Engineer: An arginine stands beside a hydrophobic patch on our target, a PIN domain-containing protein from Alphaproteobacteria.

The target is MRVALDSNILAYLAGVSRSAEDDGKIAKVRELVSRLAESVSLIAPAQTLGELFVVLRRSGASAEEAREVLLEFAEAFGTSASEMRTALSAADLVVDHKLQFWDALIVTAAADAGCALLLSEDMQHGFVTRGLTIINPLADDTHPKLAALIEAS

The starting minibinder, our first baseline, is RRRFSREQREQLRELAILIQAEALFREIRKKSKNEEDAFRILAKDPRFRRLVRRFAELSIFSDNPMAYALRFLASGGSAEEAYRAYRRYRRRR

Here is the predicted structure of the unmutated complex.
């Protein structure tokens, strides 16, 4: 099974804290992802790595430090490319479901990689499209599909 | 302003090592008769041995089943000891 990670999830994994409550989220996300790694393939769509670079720079990392984080994640995660057909399919999602285009691009890339789940704090929790379930791993109630993966590990 | 401290970078490096080690373990497990045999094969895999060397350079240690296994291997312990540590800690959760 494959599980995709949104850029904000990657930022928590990297230790980026934008507010006082983020420290707890960093710890929670790191524990969850290390647990999932026992049973699932973790995918970072290429766009989410690019978004992570920007987040790291805005959080005060040098370009060299940000590059090092991307290199670490590129070794740790599988990836999915975005092609011209990825952008066209994302546009269809925007028309059909009123997603923001950049979110639709991540969703499309994750679905094309064969992911069953996309972990995201900012997208609609529980939304299902193209065989992909979008889950907020920081939601108060753990989604049943995520809970099942934690139990299987 | 939040910058990468040495501690944050070491925590990230450890996490990346743990994720890679688990991915290799799952790959080998698919072709192995049982988990213990898969771990024995993993312990000899050159890709995994690189991860053990990288893990040995860290000054941190997380409370994680694979981290315990890597700790044993980095200290010169046997694959069998490392697997027992991995299994014991995973069950304790």

Analyst: That arginine is target R30, and the binder's first helix lies alongside it. All structures and binding effects here are computed, not measured.

Engineer: Is a candidate with binder replacements R2A and R93A an upgrade?

Analyst: No, a large predicted downgrade. A2 picks up target S59, but A93 loses the salt bridge to target E38 and the packing on R35. That loss may matter, though neither replacement appears alone.

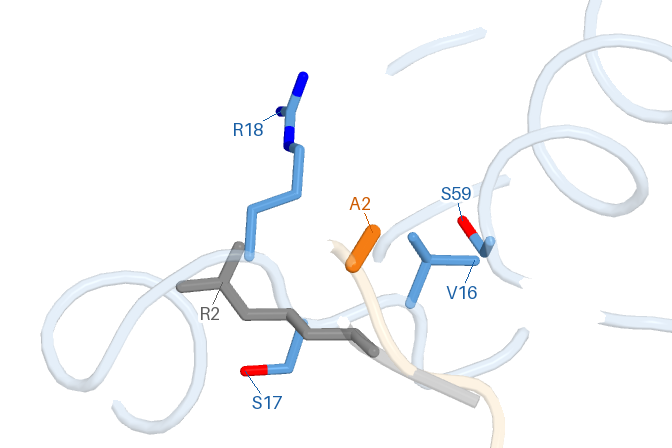
R2A near target R18 and S59, with the old binder overlaid on the new pose, old side chain gray, new orange and target blue. Dashes in these pictures mark polar contacts in a single prediction; the text goes by what most predictions agree on, which may be fewer bonds.

Engineer: Do R1L, F4I and I19F hurt or help?

Analyst: They hurt predicted binding. L1 reaches target R18, while I4 trades target V69 for V16. F19 gains target V33 and S34 but leaves L42, and binder L15 shifts off its partners. The ring may be too bulky there.

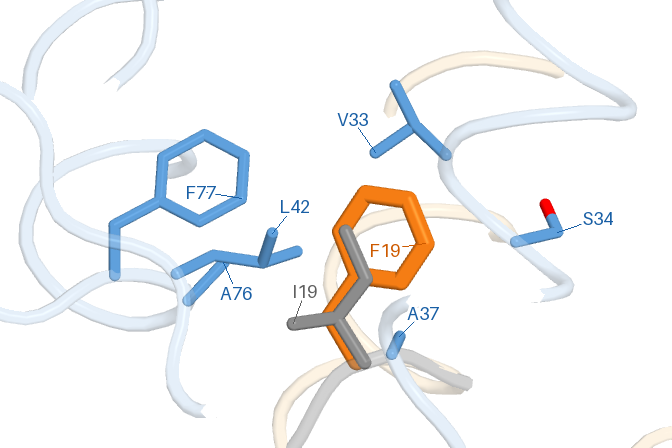
I19F among target V33, S34, L42 and F77.

Engineer: Would you keep or drop L12A, A23N and R90K?

Analyst: Keep them; modeled binding improves, making this the baseline. N23 adds a hydrogen bond to the target's A76 backbone, and K90 a salt bridge to target E38. A12 gives up target V69 and F73, but binder R13 and A16 now reach target E72, perhaps because a smaller side chain lets the helix settle. The credit is shared.

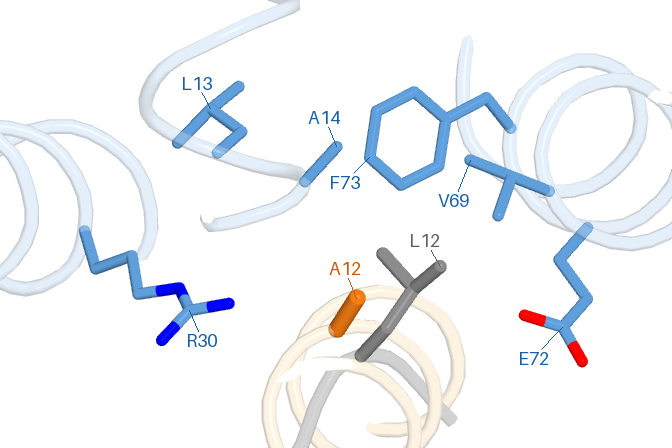
L12A beside target A14, V69 and F73.

Engineer: Is the binder worse than the baseline after Q8V and R93N?

Analyst: Yes, it is predicted to bind worse. V8 still touches target G15, but Q8's hydrogen bonds to target R30 disappear. Neutral N93 loses target R35 and E38, again suggesting that the terminal arginine is useful.

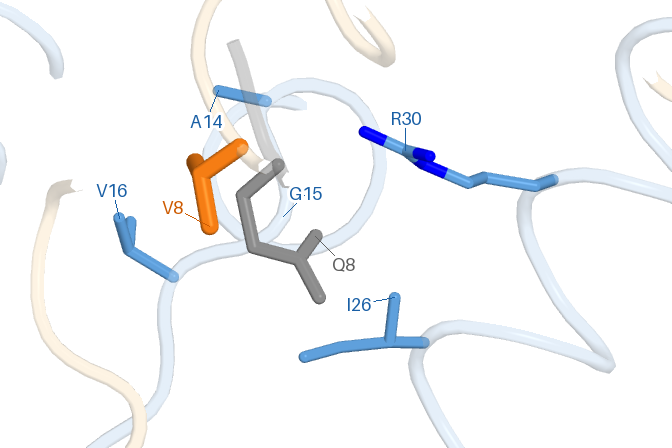
Q8V near target G15 and R30.

Engineer: Would I regret ordering F4M, A12L and L15I?

Analyst: Probably; computed binding gets worse. M4 holds only target V69, where the ring also covered L56 and A61. L12 regains target V69 and F73, and I15 keeps the old partners. Losing the ring's broad surface is one plausible cost.

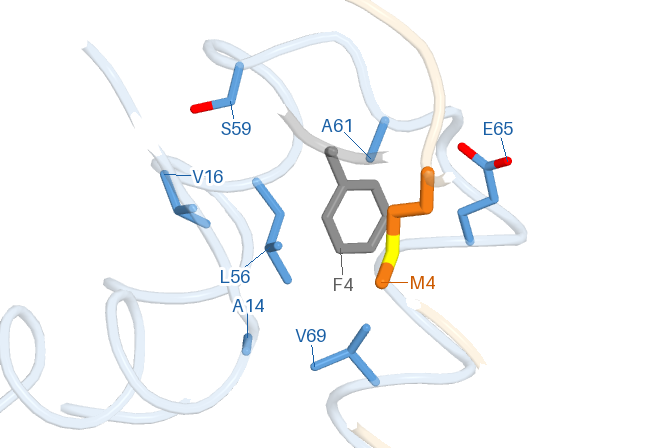
F4M beside target L56, A61 and V69.

Engineer: Are A12E, A16F and P65N an upgrade?

Analyst: No, a steep predicted downgrade. E12 puts a negative charge against target E72, and binder R13 loses its salt bridge there. Repulsion may outweigh F16's added packing on target F73, A76 and F77 and N65's hydrogen bond to target E38.

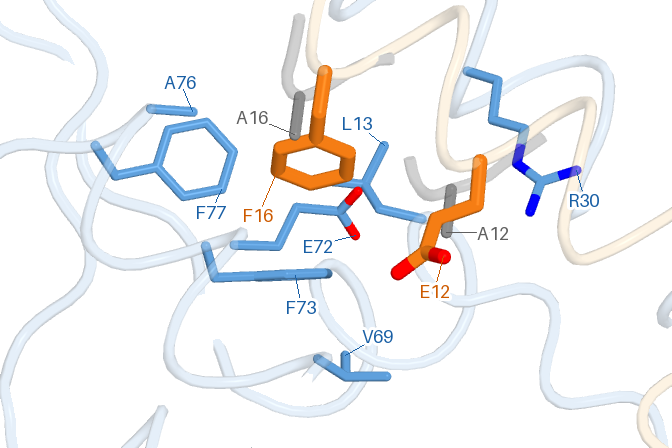
A16F and A12E near target E72, F73 and F77.

Engineer: Say whether R9Y, R50Y and K90N hurt or help.

Analyst: They hurt, by prediction. Y9 rests on target E68 and V69 but loses the salt bridge to E65, and N90 loses the one to target E38. Position 50 has no stable contact either way here. These acidic surfaces seem to prefer positive partners.

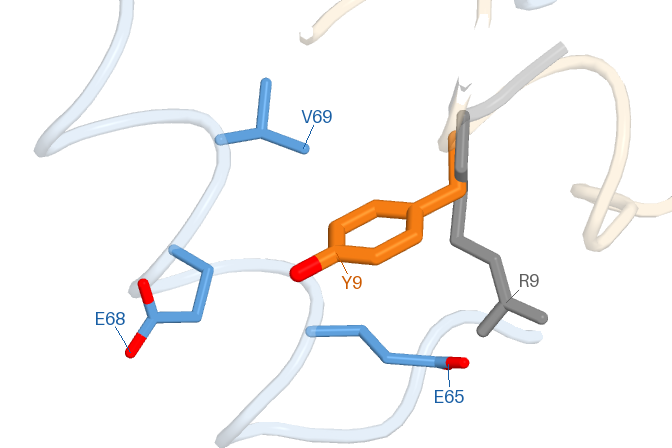
R9Y beside target E65, E68 and V69.

Engineer: Keep or drop L15G with I19F?

Analyst: Drop it; predicted binding suffers badly. The pose is too uncertain to read contacts from. Glycine removes the side chain that met target L13 and S34 and tends to destabilize helices, which might contribute.

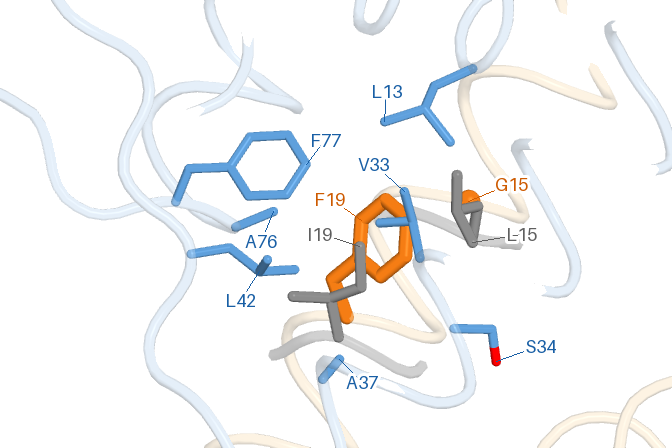
I19F and L15G with target L13, S34, L42 and F77.

Engineer: Do F4Y, Q11R and L15P make a worse binder?

Analyst: Yes, modeled binding is weaker. Y4 hydrogen-bonds to the target's A14 backbone, but R11 brings a positive charge beside target R30. P15 loses target S34, and proline may also distort the helix.

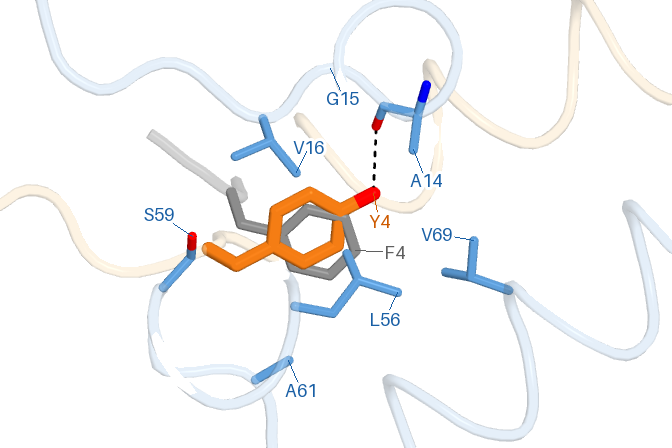
F4Y near target A14, V16, L56 and S59.

Engineer: Would I regret F4Y, Q8I and Y86E?

Analyst: Not really; expected binding is about the same, so the baseline stays. Y4 keeps the ring's partners and adds target A14, V16 and S59, possibly offsetting I8's lost hydrogen bonds to target R30. Position 86 only grazes the target as tyrosine and drifts clear as glutamate.

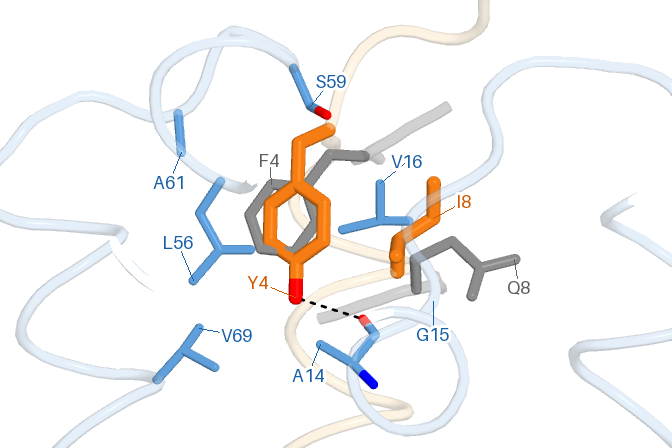
F4Y and Q8I around target A14, G15, L56 and V69.

Engineer: Are R1Q and E22H an upgrade?

Analyst: More of a predicted sidegrade, so neither carries forward. Q1 only brushes target R18. H22 keeps the packing on target A37 and E38 while removing a like-charge pairing, to no apparent benefit.

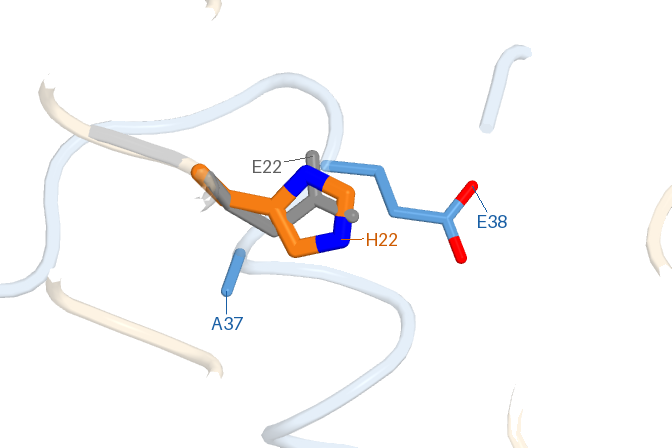
E22H beside target A37 and E38.

Engineer: Do R1G and L15F hurt or help?

Analyst: Neither, in the predictions, and the baseline stands. Position 1 stays free of the target. F15 keeps target L13 and trades S34 for R30 and V33, so a ring apparently fits.

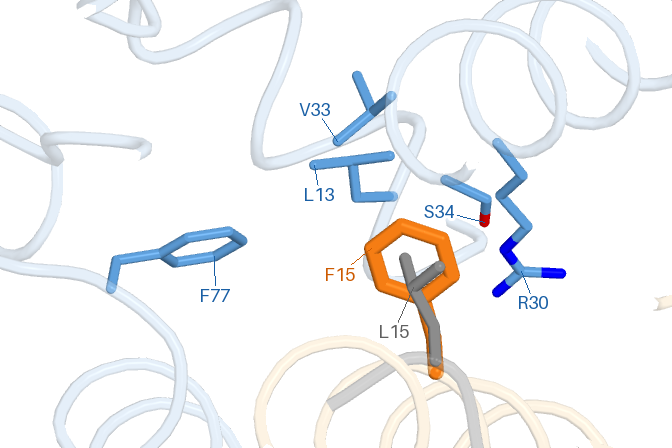
L15F among target L13, R30, V33 and S34.

Engineer: Would you keep or drop R9K and Q11D?

Analyst: Drop them; computed binding suffers. D11 turns a hydrogen bond with target R30 into a salt bridge, but K9 loses its bridge to target E65. Arginine's reach and broad charged tip may matter there.

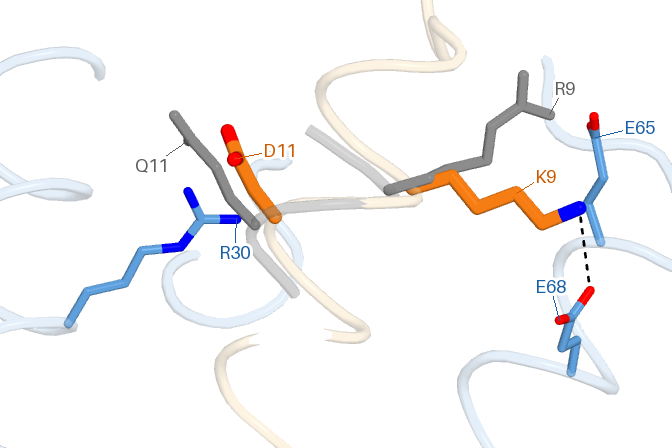
R9K and Q11D with target R30, E65 and E68.

Engineer: Is the binder worse after Q11M and L15M?

Analyst: No, it is predicted to bind better and becomes the baseline. M11 replaces a side-chain hydrogen bond to target R30 with packing on R30 and G15. M15 keeps target L13 and S34 and adds R30. Together, the flexible methionines plausibly fit around that arginine's nonpolar stem.

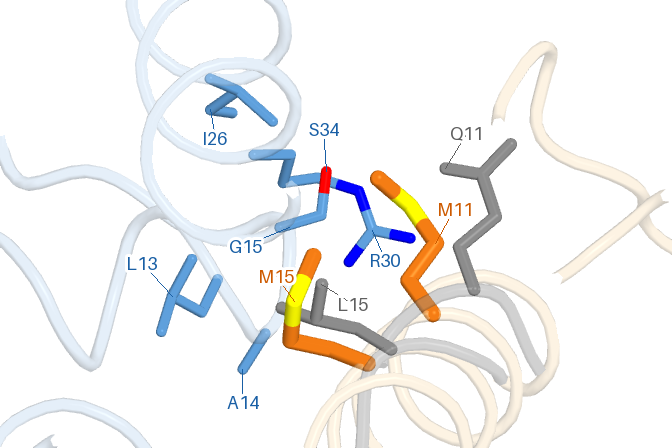
L15M and Q11M around target L13, G15, R30 and S34.

Engineer: Would I regret Q8L, A12R and N64S?

Analyst: Probably; modeled binding gets much worse. L8 loses Q8's hold on the target loop from A14 to V16, and S64 loses a hydrogen bond to target S34. R12 bridges to target E72, but its bulk may displace the binder, whose F4 leaves target S59 and E65.

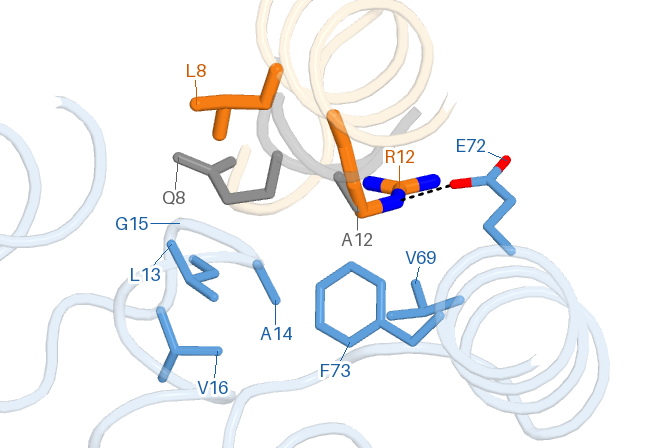
A12R and Q8L near target G15, V69, E72 and F73.

Engineer: Are M15W, R50K and S62E an upgrade?

Analyst: No, a major predicted downgrade. W15 keeps methionine's partners and E62 gains a salt bridge to target R30, while K50 loses the bridge this baseline makes to target E75. Binder F4 and Q8 also shed contacts, perhaps through crowding by tryptophan, but the contacts don't fully explain so large a drop.

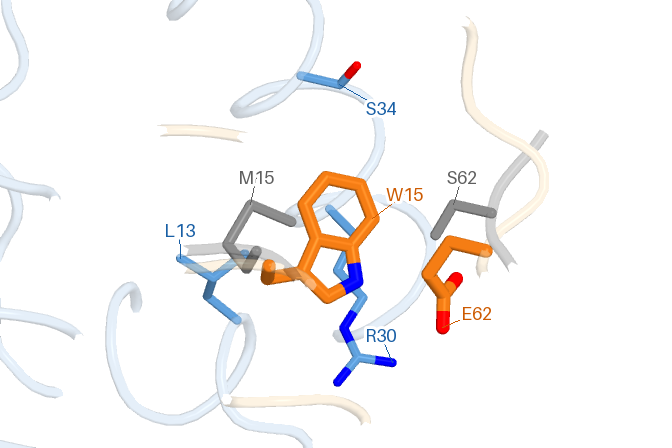
M15W and S62E near target L13, R30 and S34.

Engineer: Which design comes out best overall?

Analyst: The one carrying L12A, A23N, R90K, Q11M and L15M. Its modeled interface is confident, and it is predicted to bind far better than the start.

Its sequence is RRRFSREQREMAREMAILIQAENLFREIRKKSKNEEDAFRILAKDPRFRRLVRRFAELSIFSDNPMAYALRFLASGGSAEEAYRAYRRYKRRR

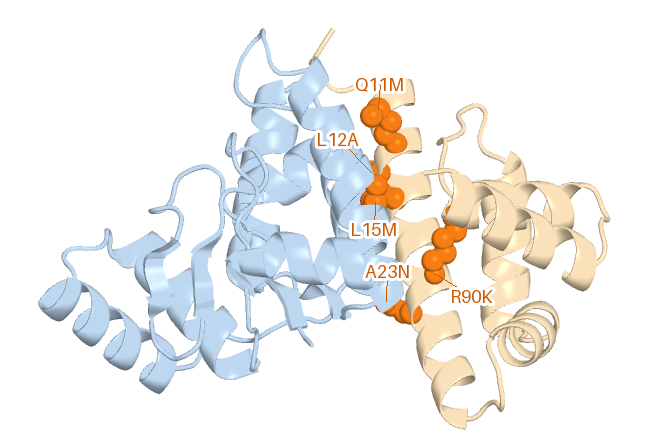
The final complex, target pale blue and binder pale orange, with side chains changed from the start as orange spheres.

Engineer: What does this target want from a binder?

Analyst: The predictions favor a snug hydrophobic face, though every candidate combines replacements, so single-position preferences are inferences. That means an aromatic ring at binder position 4 on target L56 and V69, alanine at 12, methionines at 11 and 15 around target R30, and isoleucine at 19 on target L42, A76 and F77.

Around that face, they favor hydrogen bonds from binder Q8, N23 and R26 to the target backbone, and from N64 to target S34. Positive side chains suit the acidic edges: binder R9 for target E65, R13 and R54 for E72, R50 for E75, and K90 and R93 for E38.

They argue against charge at binder position 12, phenylalanine at 19, glycine, proline or tryptophan at 15, and giving up the arginines at 9, 50 and 93.